# Fitting a nanobody to an Rrf2 family regulator

A tyrosine sits on a helix near the C-terminus of our target, an aromatic ring among alanines, valines and glutamates. The protein is an Rrf2 family transcriptional regulator from Chloroflexota, and the binder is a nanobody (VHH).

Target sequence: MLMEITRQADYAVRAMVHLGSVPPDTRVSSAAISRAQRVPLPFLTKVIAQLVHAGLVTTSRGMGGGVALTRSPEEISLLDILEAVEGPITLNRCLMRGITCELQNTCAVHDVWAEIQKHIVEELKQVSLAYLVEAQAAKSAGKPFQLPAALMRM

Starting nanobody: QVQLQESGGGLVQAGGSLRLSCTYSGQTDSIYGLGWFRQAPGKERETVATIFTVTGYIQYADAVKGRFTISRDNAKDTVYLEMNSLKPEDTAVYYCASAVLSRYSLSWDNWGQGTQVTVSS

Backbone model:
Amino acid sequence: MLMEITRQADYAVRAMVHLGSVPPDTRVSSAAISRAQRVPLPFLTKVIAQLVHAGLVTTSRGMGGGVALTRSPEEISLLDILEAVEGPITLNRCLMRGITCELQNTCAVHDVWAEIQKHIVEELKQVSLAYLVEAQAAKSAGKPFQLPAALMRM
Amino acid sequence: QVQLQESGGGLVQAGGSLRLSCTYSGQTDSIYGLGWFRQAPGKERETVATIFTVTGYIQYADAVKGRFTISRDNAKDTVYLEMNSLKPEDTAVYYCASAVLSRYSLSWDNWGQGTQVTVSS
């Protein structure tokens, strides 16, 4: 069975990368984001509402309006974006808040799921929007991307 | 392997202006961010202004918005900080720094020696 991110999560990441790639005082219309990122406008409208609710973007109406980030791309993580549209990351039902499995105290698989989930969450939290924006722009410009050897263990 | 050298600091009266310069050299194609930071005596170092080098995205600290301008001259491998309407609270050692792409983030790994800015009342 394949583990895939949702369409909503994919679209949220695309929207946020686009917003992080424009100047800080720029508001971008939903239609412009939809065209640039090839996201159907009805889906994008719902995703933007979720991002507003999570405090990652603001919207305004009228001429000169649109969508803008609430803070620096360095202060926004991939985890923030995913949780805005998916809620807390959960690998298995027994790890969901308010769920109790009869075997929880003796189930070795429960502990394995909890540990793997913790690592996934920690890795997603370390991925900044600033990195995604700059790395994407570098790739588009043909600039070589290399991970420094000293950082391979992080 | 990026070396940074600040210049342009000094003593200035409140309300005055100053332009800081920072030249960078070495592995400059690894630079994904350039920025100005400052540290006042007894305080932690804080961000003043940053620019991402591929997109041109610029960010300012709230305390300096509208008064300071960061800019870059790629031909001279130099980043500038134009400081206008200076206040005594702006007194600090100003540092230039560069960022590399590290594992999934920008890392501010390279720092200059700093230049003193003193604003008298």

Residues are numbered sequentially along each chain, without an antibody scheme. Every structure and every change in binding here is computed, not measured. Each trial makes replacements in the working design, the best nanobody so far, and is judged against it.

## Trial 1: Tyr57Met

The starting nanobody has no reliable placement on the target, so Tyr57 in CDR2 has no contacts to go by. What happens when its ring becomes a flexible methionine?

Prediction: Tyr57Met outperforms the start in silico and becomes the working design. Met57 lies against target Ser21, Val22 and Pro23, where a helix runs into a loop. A pliable nonpolar chain probably follows this surface more easily than a rigid ring.

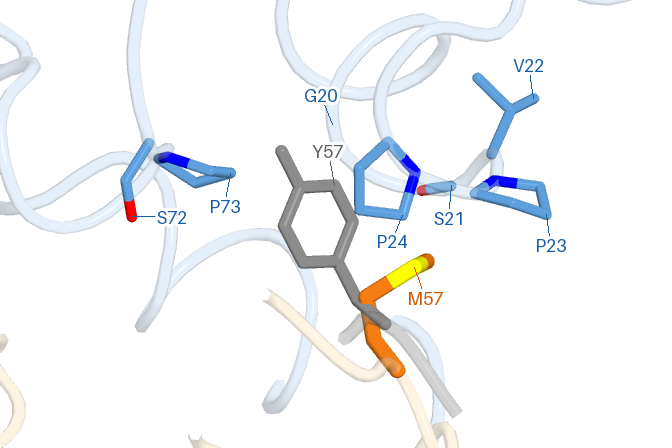
Tyr57Met, with the old side chain in gray, the new one in orange, and target residues including Ser21, Val22 and Pro23 in blue. The close-ups each come from a single predicted structure, whose polar contacts are dashed; the text counts only contacts that most of the models share.

## Trial 2: Leu101Phe

Leu101 in CDR3 rests against target Tyr131 and Phe145. Would phenylalanine suit these aromatic neighbors?

Prediction: The replacement is computed to be unfavorable, and leucine stays. The nanobody can no longer be placed reliably. The ring may be too bulky or stiff here, though there are no contacts to confirm it.

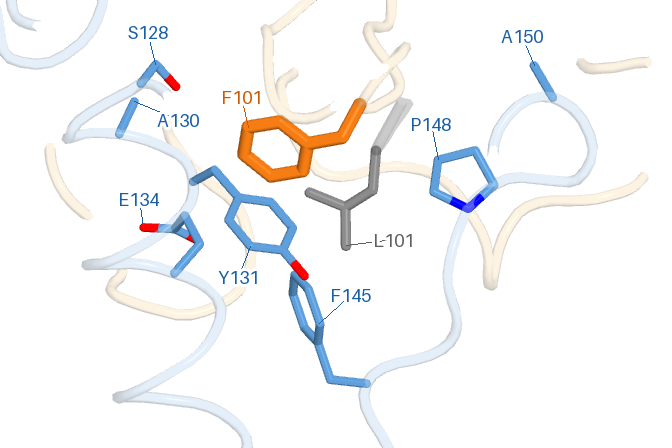
Leu101Phe near target Tyr131, Phe145 and Pro148.

## Trial 3: Gln59Tyr/Leu101Gly

Gln59 in CDR2 touches target Pro24, while the binder's Leu101 meets target Tyr131 and Phe145. What comes of giving the first a ring and removing the second's side chain?

Prediction: The pair underperforms badly in silico and is dropped. No dependable pose emerges. Glycine may cost nonpolar contact and loosen CDR3, but the tyrosine could share the blame.

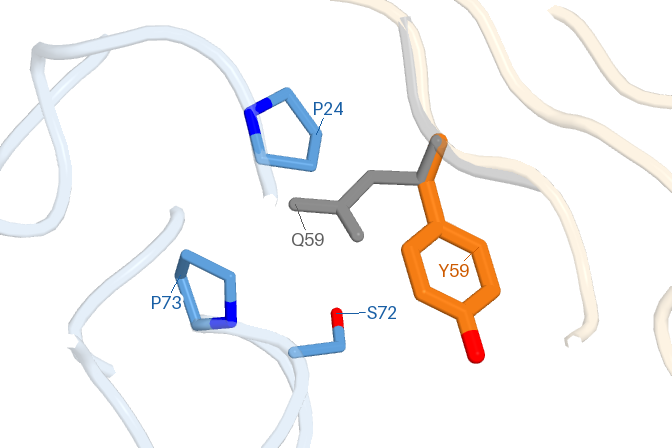
Gln59Tyr laid onto the earlier design's pose, with target Pro24, Ser72 and Pro73.

## Trial 4: Phe52Trp/Arg103Lys

Phe52 in CDR2 contacts target Glu74, Ala130 and Glu134, and Arg103 in CDR3 forms a salt bridge with target Glu123. How do a larger ring and a shorter positive side chain fare?

Prediction: Together they are computed to be favorable, and both are carried forward. Trp52 hydrogen-bonds to target Glu74 and lies against Ala130, Tyr131 and Glu134. Lys103 keeps the salt bridge and adds a hydrogen bond to target Gln126.

The pose also shifts. The binder's Thr53 backbone hydrogen-bonds to target Glu134, its Val54 touches that glutamate, and its Thr55 meets target Val133. Its Met57 leaves target Ser21, Val22 and Pro23. Tryptophan's ring NH, a donor that phenylalanine lacks, may help, but neither replacement can take the credit alone.

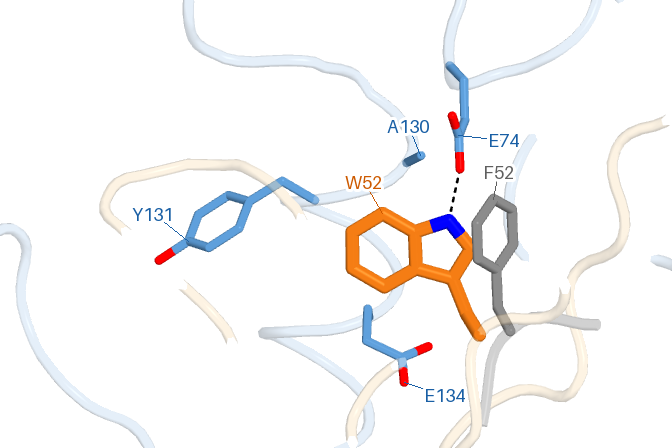
Phe52Trp with target Glu74, Ala130, Tyr131 and Glu134.

## Trial 5: Tyr104Glu

Tyr104 in CDR3 hydrogen-bonds to target Glu123 and nestles among that residue, Gln126, Val127, Tyr131 and Pro148. Can glutamate take its place?

Prediction: Tyr104Glu is computed to be strongly unfavorable and is not kept. The model finds no convincing arrangement of the complex. The likely costs are the loss of a broad ring and a new negative charge beside target Glu123.

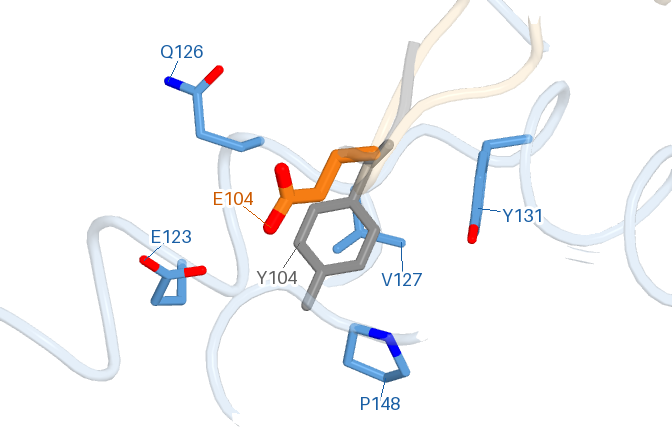
Tyr104Glu among target Glu123, Val127, Tyr131 and Pro148.

## Trial 6: Trp52Val/Tyr104Phe

The binder's Trp52 and Tyr104 both touch target Tyr131, and they hydrogen-bond to target Glu74 and Glu123, respectively. What if one shrinks to valine and the other sheds its hydroxyl?

Prediction: The working design outperforms this variant by a wide margin in silico, so it stands. The variant's pose is uncertain. Neither new side chain can hydrogen-bond, and valine covers much less surface than tryptophan; either loss could matter.

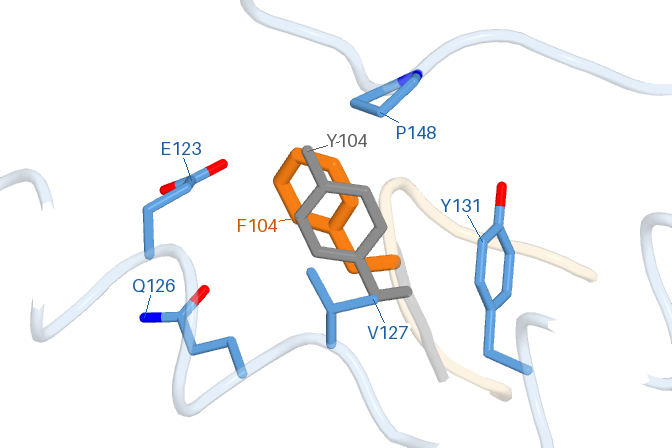
Tyr104Phe overlaid on the earlier design's pose, beside target Glu123, Gln126 and Tyr131.

## Trial 7: Asp29Tyr/Tyr32Phe

In CDR1, Asp29 makes no lasting contact with the target, and Tyr32 only grazes target Glu134. What follows from making both more hydrophobic?

Prediction: The variant underperforms severely in silico, lacks a trustworthy pose and is set aside. The contacts do not explain this, although an effect on loop shape is possible.

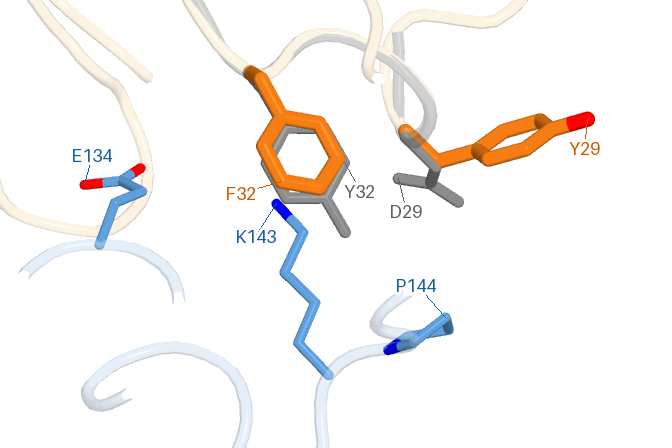
Asp29Tyr/Tyr32Phe laid onto the earlier design's pose, with target Glu134, Lys143 and Pro144.

## Trial 8: Met57Tyr

Since the pose shifted, the binder's Met57 has rested on target Pro73, Ala130 and Val133. How does the original tyrosine do in these surroundings?

Prediction: Going back is computed to be highly unfavorable, so methionine remains. Tyr57 reaches only target Pro73. As in trial 1, this position seems to suit a nonaromatic chain that can adapt to its neighbors.

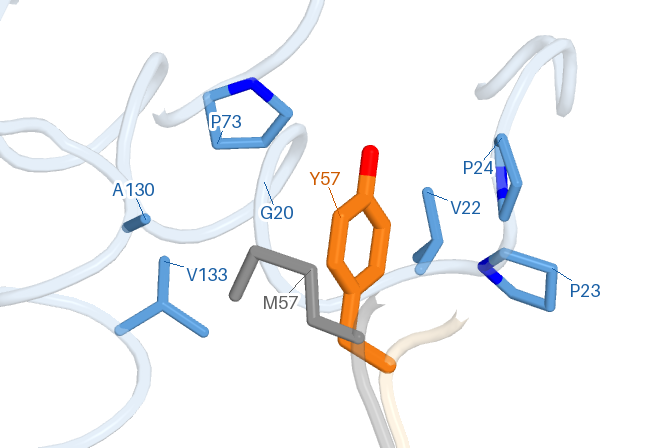
Met57Tyr with target Pro23, Pro73, Ala130 and Val133.

## Trial 9: Thr50Arg/Tyr104Trp

Thr50 in CDR2 just brushes target Glu74. The binder's Tyr104 still hydrogen-bonds to target Glu123 and contacts Gln126, Val127, Tyr131 and Pro148. What do a long positive side chain and a bigger ring bring?

Prediction: This combination underperforms in silico, and neither replacement is kept. Arg50 forms a salt bridge with target Glu74. Trp104 touches target Val127, Tyr131, Pro148 and Leu151, without the bond to Glu123. The binder's Met57, Leu101 and Leu106 gain contact with target Ser21, Leu147 and Glu134, respectively.

Meanwhile, the binder's Trp52 loses its hydrogen bond to target Glu74 and its contact with Ala130 and Tyr131. Making room for the larger side chains may cost more than their new contacts repay.

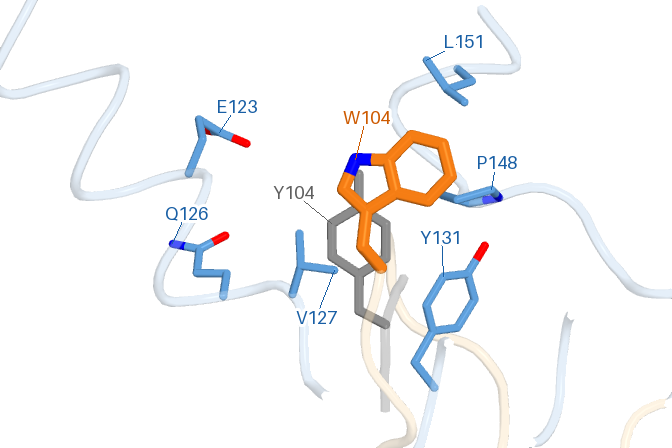
Tyr104Trp among target Glu123, Tyr131, Pro148 and Leu151.

## Trial 10: Val54Tyr/Gln59Leu

Val54 in CDR2 sits against target Glu134, Ala137 and Ala138, with its backbone hydrogen-bonded to the glutamate. The binder's Gln59 now hydrogen-bonds to target Ser72 and touches Glu74. How do tyrosine and leucine compare?

Prediction: They are computed to be very unfavorable and are discarded. No clear binding mode remains. Tyrosine may crowd the target helix, and leucine cannot make glutamine's hydrogen bond, but the effects cannot be separated.

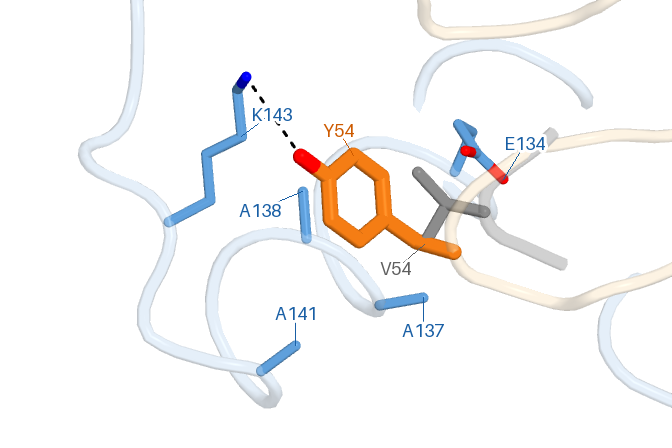
Val54Tyr beside target Glu134, Ala137 and Ala138.

## Trial 11: Met57Leu/Leu101Gln

The binder's Met57 contacts target Pro73, Ala130 and Val133, and its Leu101 leans on target Tyr131. What happens when the first becomes branched and the second polar?

Prediction: The variant outperforms the working design in silico and takes its place. Leu57 settles on target Ser21, Val22 and Pro23. Gln101 touches target Tyr131 and Phe145 and hydrogen-bonds to the backbone of Gln146.

Elsewhere, framework Lys65 gains a salt bridge with target Asp25, the binder's Tyr104 bonds backbone to backbone with target Ser128, and its Leu106 meets target Tyr131. Its Trp52 gives up the bond to target Glu74 and contact with Ala130 and Tyr131, so those interactions appear dispensable. Glutamine may help by adding a polar tip to a slim chain, though leucine could matter as much.

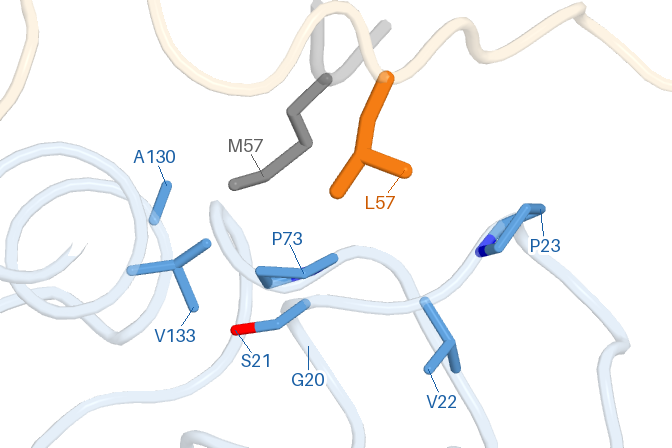
Met57Leu with target Ser21, Val22, Pro23 and Pro73.

## Trial 12: Thr50Lys/Ser105Thr

The binder's Thr50 now has no consistent partner, and Ser105 in CDR3 only skims target Gln126, Ser128 and Tyr131. What is the effect of adding a positive charge and a methyl group?

Prediction: The pair is computed to be favorable and joins the working design. Lys50 forms a salt bridge with target Glu74, and Thr105 hydrogen-bonds to target Ser128, while the binder's Tyr32 and Gln101 lose touch with target Phe145. Lysine's reach probably suits the glutamate, and threonine's branch may steady its hydroxyl. Their separate shares are unknown.

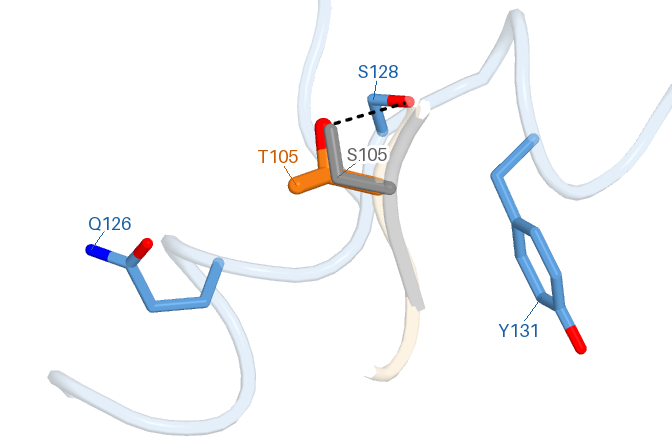
Ser105Thr near target Gln126, Ser128 and Tyr131.

## Trial 13: Leu106Arg

Leu106 in CDR3 lies against target Ala130, Tyr131 and Glu134. With that glutamate close by, how does arginine fare?

Prediction: Leu106Arg underperforms heavily in silico, so leucine is retained. The complex has no well-defined pose. The position probably needs compact nonpolar contact, and a nearby acid may not make up for burying a long charged chain.

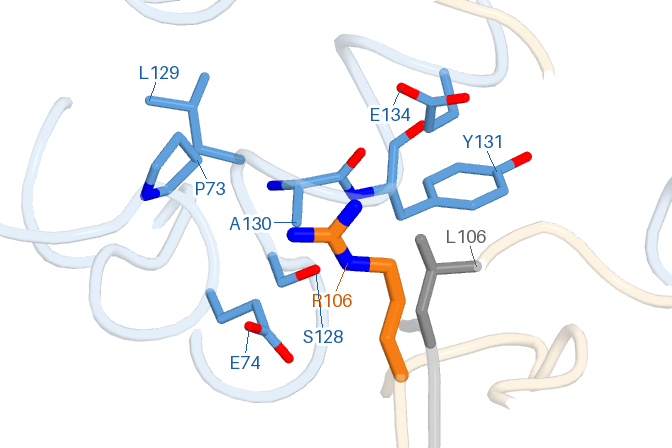
Leu106Arg overlaid on the earlier design's pose, with target Glu74, Ala130, Tyr131 and Glu134.

## Trial 14: Thr53Lys/Tyr104Ser

Thr53 in CDR2 makes glancing contact with target Glu134. The binder's Tyr104 lies among target Val127, Tyr131, Pro148 and Leu151, its backbone bonded to that of target Ser128. What do lysine and serine make of these positions?

Prediction: The outcome is computed to be sharply unfavorable, leaving the working design unchanged. Lys53 only grazes target Glu134, and Ser104 touches only target Gln126. The binder's Tyr32 gains contact with target Tyr131, but its Lys103, Thr105 and Leu106 lose their links to target Glu123, Ser128 and Glu134, respectively. The missing ring plausibly helps seat CDR3, although lysine may add to the damage.

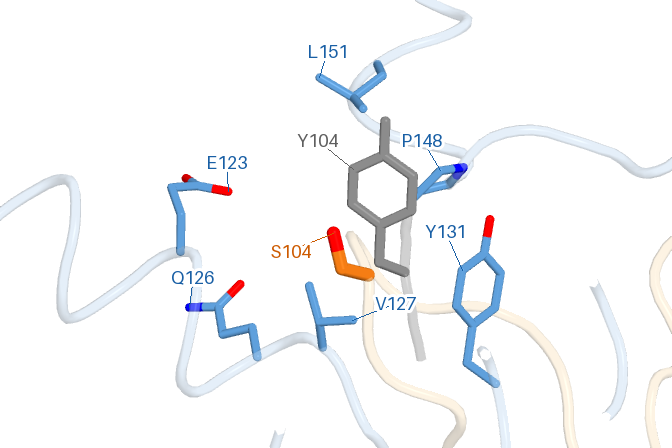
Tyr104Ser among target Gln126, Val127, Tyr131 and Pro148.

## Trial 15: Trp52Arg/Leu57Met

The binder's Trp52 rests against target Glu74 and Glu134, and its Leu57 covers target Ser21, Val22 and Pro23. What results from placing arginine by the acids and restoring methionine?

Prediction: This variant greatly underperforms in silico and is not adopted. Arg52 touches both glutamates and forms a salt bridge with target Glu74. However, Met57 misses target Pro23, and the binder's Leu106 loses target Tyr131 and Glu134. Tryptophan may support neighboring packing in a way arginine cannot, but its effect is not isolated.

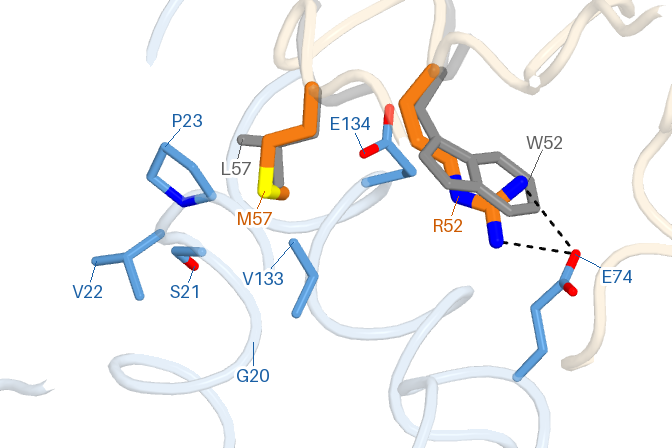
Trp52Arg/Leu57Met with target Ser21, Val22, Pro23, Glu74 and Glu134.

## The resulting design

The best design is the one from trial 12, which far outperforms the start in silico and has a confidently modelled interface. It carries Thr50Lys/Phe52Trp/Tyr57Leu/Leu101Gln/Arg103Lys/Ser105Thr.

Final nanobody: QVQLQESGGGLVQAGGSLRLSCTYSGQTDSIYGLGWFRQAPGKERETVAKIWTVTGLIQYADAVKGRFTISRDNAKDTVYLEMNSLKPEDTAVYYCASAVQSKYTLSWDNWGQGTQVTVSS

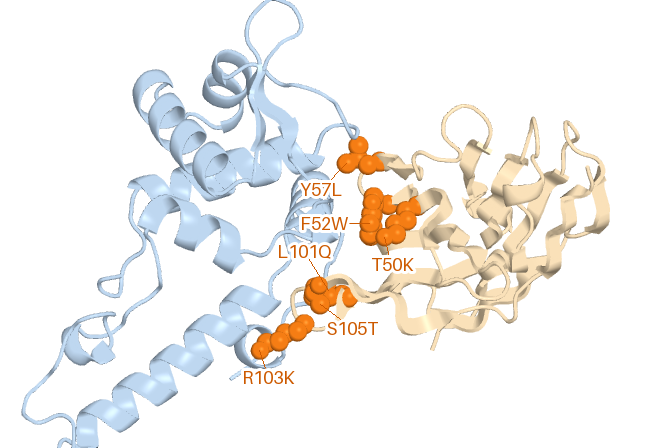
The whole final complex, with the target pale blue, the binder pale orange, and side chains that differ from the start as orange spheres.

## What this target wants

The predictions favor a CDR3 gathered around target Tyr131, with tyrosine at binder position 104, nonpolar leucine at 106, and a slim glutamine at 101 that also reaches the backbone of target Gln146. In CDR2, they favor tryptophan at 52, a small valine at 54 against target Ala137 and Ala138, and a nonaromatic, nonpolar chain such as leucine at 57.

Polar contacts complete the modelled interface. The binder's Lys50, Lys65 and Lys103 pair with target Glu74, Asp25 and Glu123, respectively. Its Thr55, Thr105 and Trp108 likewise hydrogen-bond to target Glu134, Ser128 and Glu74.

Single replacements argue against tyrosine at binder position 57, phenylalanine at 101, glutamate at 104 and arginine at 106. Paired ones suggest, less firmly, keeping the rings at 52 and 104 and leaving CDR1 alone. Acidic as this site is, the predictions favor added positive charge only where it reaches a partner and leaves the central packing intact.